User: The target is 50S ribosomal protein L7 from Ruminococcus: MRRWNMHYRQNWQGILSICRKAGKLAMGLEPTKDAMYCGTVSGVLVASDASAKTRKEAAFYCGQAQVPCLELAFTKADFAQMIGRGSGVLAICDDGFFRKMQLLAEQEKQEPRGEA

The starting nanobody, numbered sequentially along its chain, is: QVQLVESGGGLVQAGGSLRLSCAASGRTFSIKTMGWFRQAPGKEREIVGAIRWSRGITYYADSVRGRVTISRDYAQNTVYLQMNSLKPEDTAVYYCAAYLYGGSGGGDPQKGYEYWGQGTQVTVSS

Structure prediction before any mutation:
Amino acid sequence: MRRWNMHYRQNWQGILSICRKAGKLAMGLEPTKDAMYCGTVSGVLVASDASAKTRKEAAFYCGQAQVPCLELAFTKADFAQMIGRGSGVLAICDDGFFRKMQLLAEQEKQEPRGEA
Amino acid sequence: QVQLVESGGGLVQAGGSLRLSCAASGRTFSIKTMGWFRQAPGKEREIVGAIRWSRGITYYADSVRGRVTISRDYAQNTVYLQMNSLKPEDTAVYYCAAYLYGGSGGGDPQKGYEYWGQGTQVTVSS
Repeated sequence: MRRWNMHYRQNWQGILSICRKAGKLAMGLEPTKDAMYCGTVSGVLVASDASAKTRKEAAFYCGQAQVPCLELAFTKADFAQMIGRGSGVLAICDDGFFRKMQLLAEQEKQEPRGEA
Repeated sequence: QVQLVESGGGLVQAGGSLRLSCAASGRTFSIKTMGWFRQAPGKEREIVGAIRWSRGITYYADSVRGRVTISRDYAQNTVYLQMNSLKPEDTAVYYCAAYLYGGSGGGDPQKGYEYWGQGTQVTVSS
């Protein structure tokens, strides 16, 4: 509860929901890999509670594709609440949506948040 | 508004090599990614690999990694698929496809490829 974060969370839920409805969201490691092979990924989001294996594989595919990999403070359960399915990895398959997500993530870094 | 024509298919013995070509015409400036796909009889169409058109970055499916190379001639609007060490399981119709800027690639990335060639048959005999 150290966050605002109702507005921040709501903004993420909004953009993720629109991204999914537009058919530009791949959810999970295998769908992300498929999208990477097809060259359609603009960037990847990683949940805060993703396993070490999932983080390593996501980093590997993002490196090969030369696309950003963003680790977020949201858990898999948070993603489940926002978009109906909890995954450790989400691929964003649209340059415009992903650019907006990068801007949202930068807002989090700009607002100081104490630990606890 | 993009047309794609594949060529270079044929019959080849296992262990052999083959080079496929795909010539693009029309509104080629809109192309973000060119993909090579294949469909064997009775199987679903699958990605072989892709190339980001302007950046030249390539992607390969695990089943063909190390045996294929995708390249492009940007001035000729042509993409190539060089296949080496061919196996009987590589027998399929091979398709070139174009993914345009603004395309959808999320839930089913193959369906985000809007333009497709007619395909070229590759047959690998044992």

Model: The structures and binding effects described here, however plausible, are computed predictions rather than measurements.

User: What happens with asparagine in place of the binder's Arg52 and methionine in place of Ile57, both in CDR2, plus leucine in place of Tyr99 in CDR3?

Model: Predicted binding is much weaker. In the parent, Arg52 grazes the target's Gly39, while Ile57 and Tyr99 rest against its Gln66 and Thr40, respectively. The variant has no reliable pose, and no single mutation can be blamed.

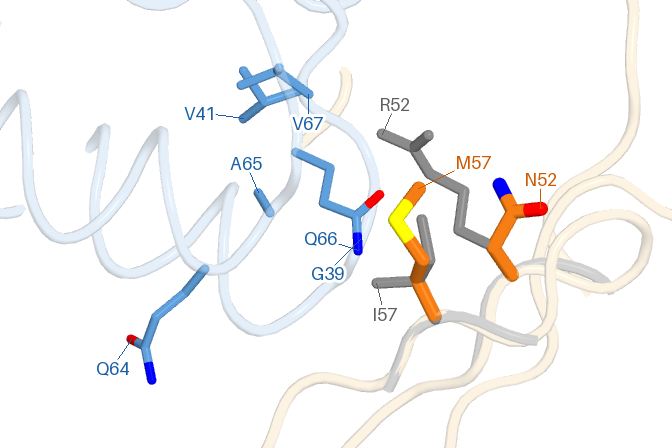
Methionine in place of Ile57 and asparagine in place of Arg52, overlaid on the parent's pose near target Gly39 and Gln66, with old side chains gray, new ones orange and target residues blue. Dashes in these pictures mark polar contacts in a single prediction; the description keeps to bonds found in a majority of the models.

User: What about leucine in place of Lys111 in CDR3?

Model: It weakens predicted binding. Lys111 has no consistent contact with the target and the variant cannot be placed confidently, so contacts do not explain the loss.

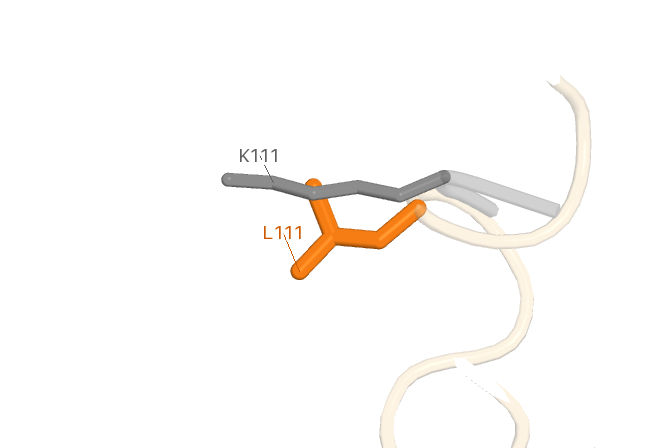
Leucine in place of Lys111, with no target residue near enough to draw.

User: And valine in place of Thr33 in CDR1?

Model: Binding is predicted to be far weaker. Thr33 hydrogen-bonds to the backbone of the target's Gly39. Valine is similar in shape but has no hydroxyl, so losing that bond is a likely cause, although the variant's pose is uncertain.

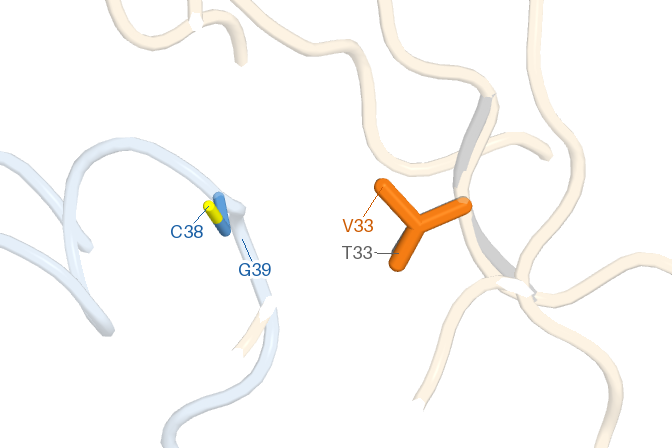
Valine in place of Thr33, overlaid on the parent's pose beside target Cys38 and Gly39.

User: How does glutamine in place of Gly105 in CDR3 fare?

Model: Predicted binding is weaker. Gly105 only brushes the target's Gly23 and Thr40. A long polar side chain may fit poorly there, but no dependable pose is available to confirm it.

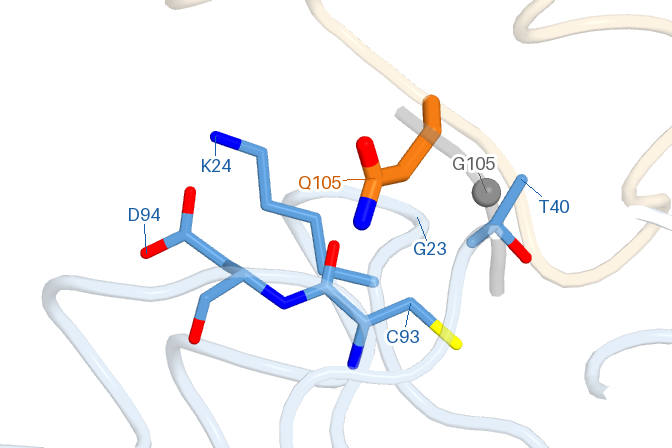
Glutamine in place of Gly105, overlaid on the parent's pose near target Gly23, Thr40 and Cys93.

User: What does leucine in place of Ile57 do?

Model: This variant has weaker predicted binding. Ile57 lies against the target's Gln66, and moving the side chain's branch point may spoil that fit. Where the leucine settles is unclear.

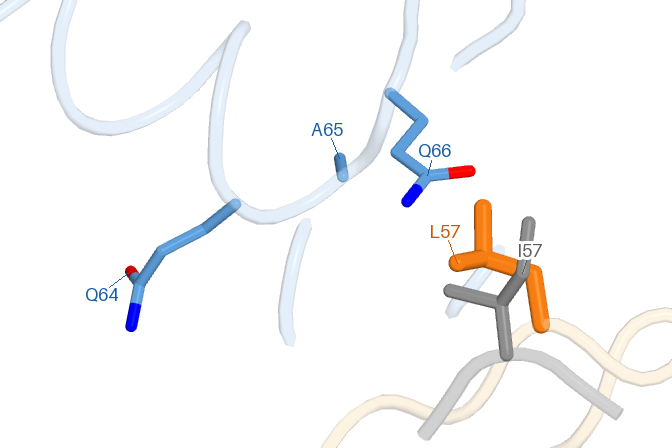
Leucine in place of Ile57, beside target Gln64, Ala65 and Gln66.

User: And leucine in place of Gly106 in CDR3?

Model: Predicted binding weakens. The backbone of Gly106 hydrogen-bonds to that of the target's Gly23. A bulky side chain could obstruct so close an approach, though the variant lacks a trustworthy pose.

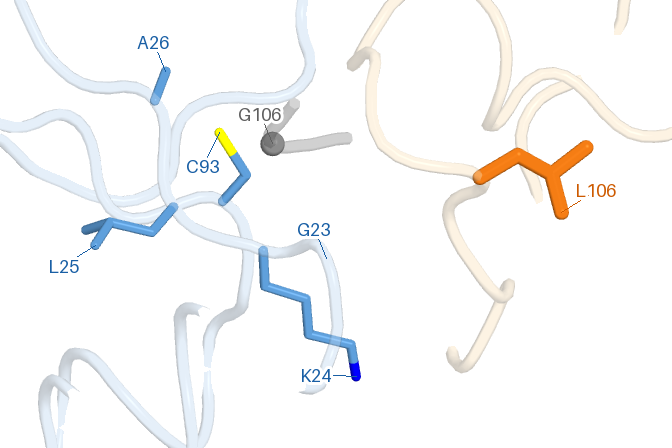
Leucine in place of Gly106, overlaid on the parent's pose near target Gly23 through Ala26.

User: What about phenylalanine in place of Tyr113 in CDR3?

Model: The result is much weaker predicted binding. Tyr113 leans on the target's Cys38 and hydrogen-bonds to its backbone. The variant's pose is unresolved, but phenylalanine removes only the hydroxyl, which suggests that this bond matters greatly.

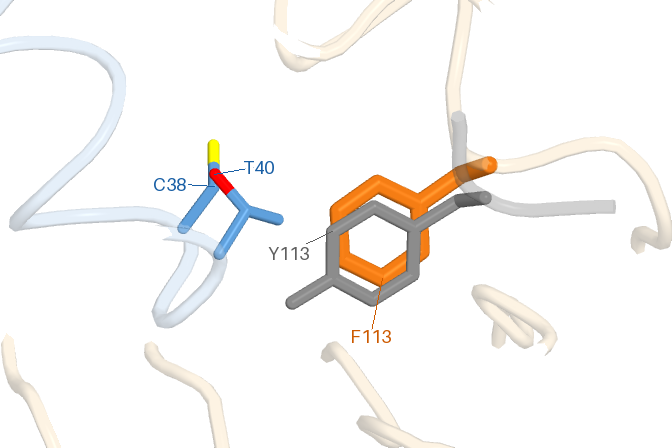
Phenylalanine in place of Tyr113, beside target Cys38 and Thr40.

User: How about proline in place of Gly106?

Model: Binding is predicted to be weaker. Proline restricts the backbone and has no amide hydrogen, either of which could disturb the bond to the target's Gly23. The variant's own contacts are uncertain, and the starting design remains the parent.

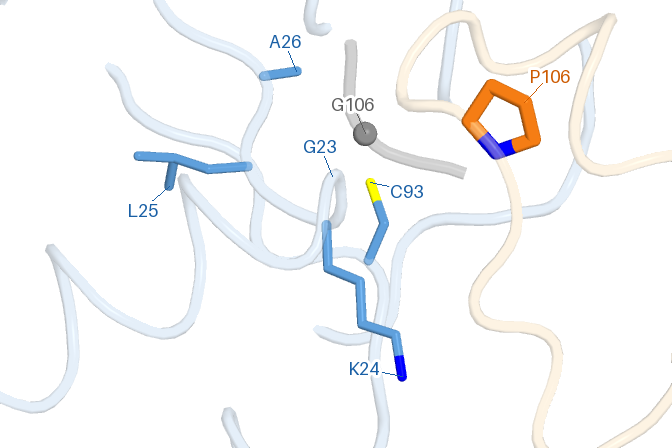
Proline in place of Gly106, overlaid on the parent's pose near target Gly23 through Ala26.

User: What comes of asparagine in place of Arg52, leucine in place of Tyr59 in CDR2, and alanine in place of Gly106?

Model: Predicted binding is stronger, and this variant becomes the parent. The pose shifts. Where Tyr59 meets the target's Tyr37, Gly39 and Ala65, Leu59 meets its Met36, Tyr37, Tyr61 and Gln64, a largely hydrophobic helical patch that plausibly suits leucine. Ala106 gives up the bond to target Gly23 and touches target Pro31, while Asn52, like the arginine, only skims target Gly39.

Elsewhere, the binder's Thr33 moves its hydrogen bond from the backbone of target Gly39 to that of Cys38, and also packs against Cys38. Binder Lys32 gains contact with target Thr40, while framework Phe37 and Ile47 leave Cys38. The gain cannot be assigned to any one mutation.

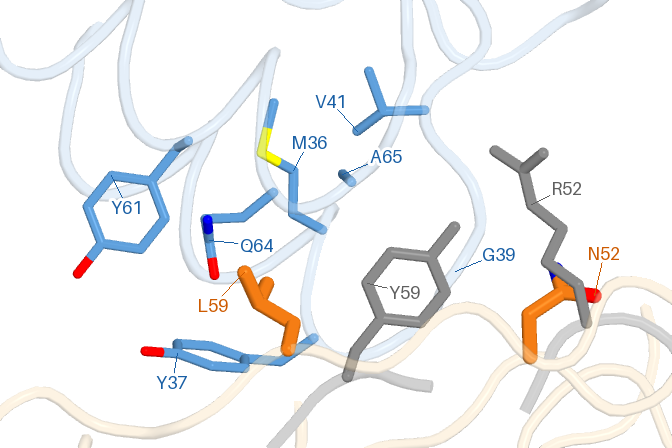
Leucine in place of Tyr59 and asparagine in place of Arg52, near target Met36, Tyr37, Gly39 and Tyr61.

User: And threonine in place of Asp108 in CDR3?

Model: It strengthens predicted binding and is carried forward into the new parent. Asp108 grazes the target's Asp34, and Thr108 lightly touches both Asp34 and Cys38. Such faint contacts explain little, but removing a negative charge near Asp34 may relieve repulsion.

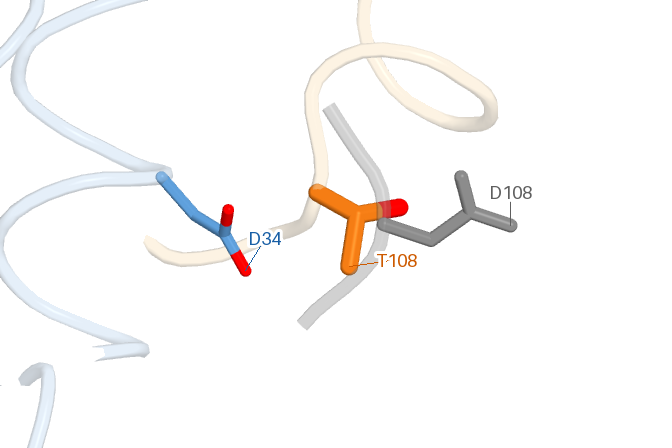
Threonine in place of Asp108, beside target Asp34.

User: What does methionine in place of Tyr113 do?

Model: Predicted binding is weaker. In this parent, Tyr113 hydrogen-bonds to the backbone of target Tyr37 and rests on Cys38, whereas methionine merely brushes Tyr37. Binder Pro109 gains contact with Tyr37, and binder Lys32 loses target Thr40. As with phenylalanine, the missing hydroxyl probably contributes.

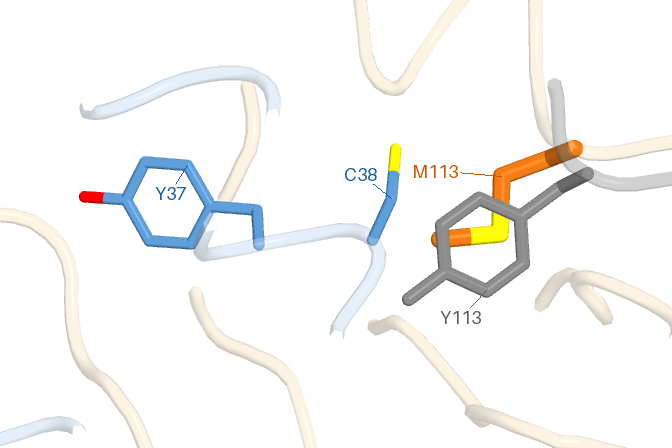
Methionine in place of Tyr113, beside target Tyr37 and Cys38.

User: What about arginine in place of Lys32 in CDR1, tyrosine in place of Thr58 in CDR2, and lysine in place of Gly103 in CDR3?

Model: Together they weaken predicted binding. Arg32 keeps the contact with target Thr40 and adds Gly39, and Tyr58, like threonine, hardly reaches target Gln64. Lys103 loses glycine's backbone hydrogen bond to target Lys24 and only skims Thr40. Binder Arg55 gains a bond to the backbone of target Gln66, and Leu59 trades target Tyr61 for Ala65. The lost bond or the added positive charge near Lys24 could be responsible, but neither is tested alone.

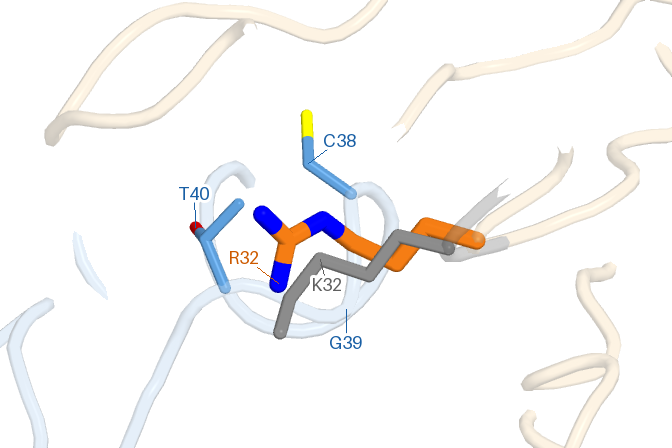
Arginine in place of Lys32, beside target Cys38, Gly39 and Thr40.

User: How does tryptophan in place of Pro109 in CDR3 fare?

Model: Predicted binding is about the same, so the parent stays. Pro109 sits against the target's Asp34 and Cys38, and tryptophan keeps only the Asp34 contact. The large ring seems tolerated without adding anything.

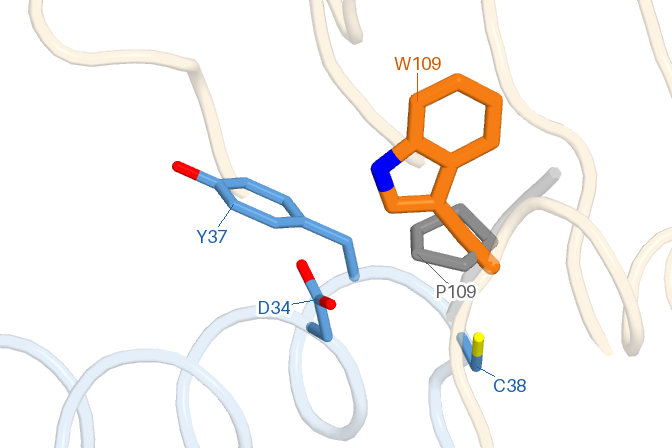
Tryptophan in place of Pro109, near target Asp34, Tyr37 and Cys38.

User: And histidine in place of Pro109?

Model: Here predicted binding is far weaker. His109 packs against target Asp34 and hydrogen-bonds to it through its own backbone, but loses Cys38. Tryptophan loses Cys38 too without a penalty, so the contacts do not account for the difference.

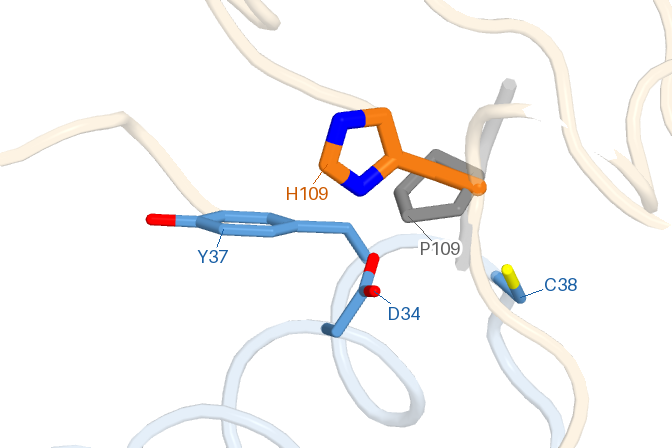
Histidine in place of Pro109, near target Asp34, Tyr37 and Cys38.

User: What happens with asparagine in place of Leu59, arginine in place of Gly103, and glutamine in place of Ser104 in CDR3?

Model: This combination gives much weaker predicted binding. The pose shifts, with Asn59 keeping the target's Met36 and Tyr37 but exchanging Tyr61 and Gln64 for Ala65. Arg103 retains the backbone hydrogen bond to target Lys24, while Gln104 loses serine's and just grazes target Ala22 and Lys24.

Binder Thr33 loses both its bond and its packing with target Cys38, which binder Ile47 and Ala50 now touch. Binder Lys32 leaves target Thr40 for a salt bridge with Asp95. A polar residue on leucine's hydrophobic patch is a plausible cause, though the other mutations may contribute.

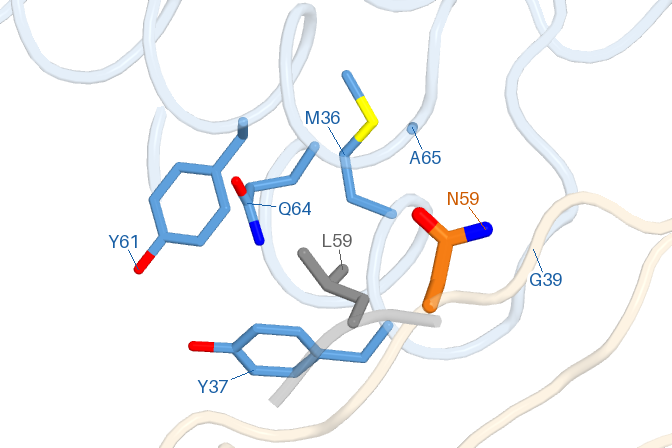
Asparagine in place of Leu59, near target Met36, Tyr37, Tyr61 and Ala65.

User: What about leucine in place of Asn52, glutamine in place of Ser104, and leucine in place of Gly105?

Model: Predicted binding is essentially unchanged, and the parent is kept. Leu52 makes firmer contact with target Gly39, and Gln104 loses the backbone bond to target Lys24. Leu105 gives up glycine's backbone bond to target Thr40 but nestles against the target's Gly23, Lys24, Leu25 and Cys93.

On the target, Ala65 replaces Tyr61 as a partner of binder Leu59, Tyr37 replaces Cys38 beside binder Pro109, and Lys24 parts from binder Ala106. New packing may offset the lost hydrogen bonds.

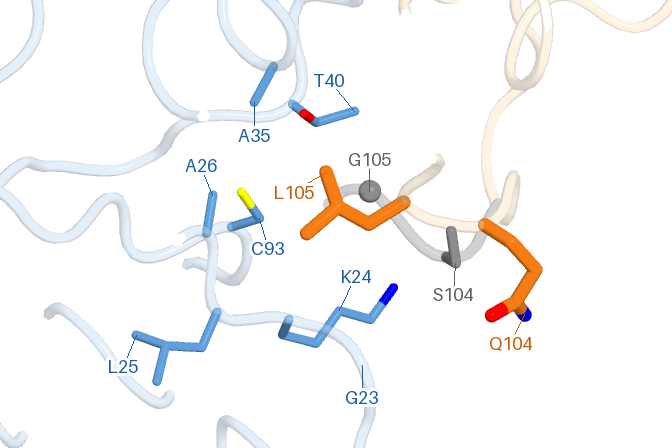
Leucine in place of Gly105 and glutamine in place of Ser104, near target Gly23, Lys24, Leu25 and Cys93.

User: And valine in place of Gly105 alone?

Model: There is no appreciable change in predicted binding, so the mutation is not kept. Valine swaps the backbone bond to target Thr40 for packing against Thr40 and Cys93. Again, binder Pro109 moves from target Cys38 to Tyr37, and binder Ala106 loses target Lys24. Position 105 seems to accept hydrophobic side chains in this parent, and glutamine's earlier loss may reflect either its polarity or its different parent.

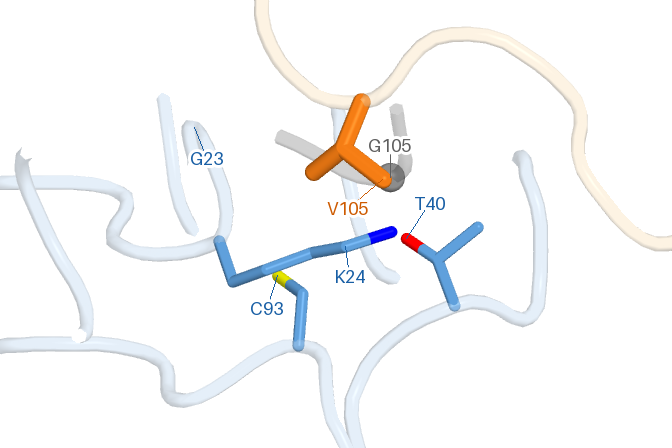
Valine in place of Gly105, near target Gly23, Lys24, Thr40 and Cys93.

User: Which design is best overall, and what does this target want from a binder?

Model: The best has asparagine in place of Arg52, leucine in place of Tyr59, alanine in place of Gly106 and threonine in place of Asp108. Its predicted binding is much stronger than the starting design's, and its interface is modelled with confidence.

Its sequence is: QVQLVESGGGLVQAGGSLRLSCAASGRTFSIKTMGWFRQAPGKEREIVGAINWSRGITLYADSVRGRVTISRDYAQNTVYLQMNSLKPEDTAVYYCAAYLYGGSGAGTPQKGYEYWGQGTQVTVSS

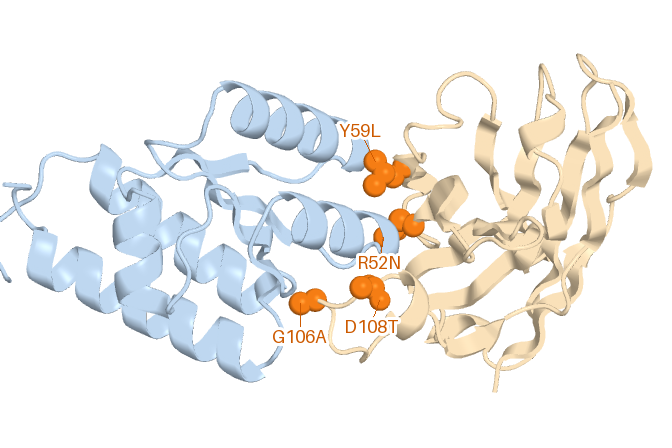
The whole final complex, with the target pale blue, the binder pale orange and the side chains that differ from the start as orange spheres.

The predictions favor a binder that grips the target's Tyr37 and Cys38. Hydroxyl-bearing side chains appear central: binder Thr33 and Tyr113 hydrogen-bond to the target backbone there, while binder Ile47, Ala50, Tyr99 and Pro109 pack around them. In CDR2, the favored design keeps isoleucine at 57 against the target's Ala65 and Gln66, and sets a hydrophobic leucine at 59 against its Met36, Tyr37, Tyr61 and Gln64.

In CDR3, the predictions favor a neutral threonine over aspartate at 108, near target Asp34. Small residues serve well from 103 to 106, where the binder's backbone bonds to the target's Lys24 and Thr40, and Ala106 now lies against the target's Lys24, Leu25 and Ala26. Hydrophobic bulk at 105 is tolerated without benefit.

The predictions argue against removing the hydroxyl at binder position 33 or 113, and against leucine or proline at 106, histidine at 109, and leucine at 57 or 111. A polar residue at 59 and a positive charge at 103 also look unfavorable, though that evidence comes only from combined mutations.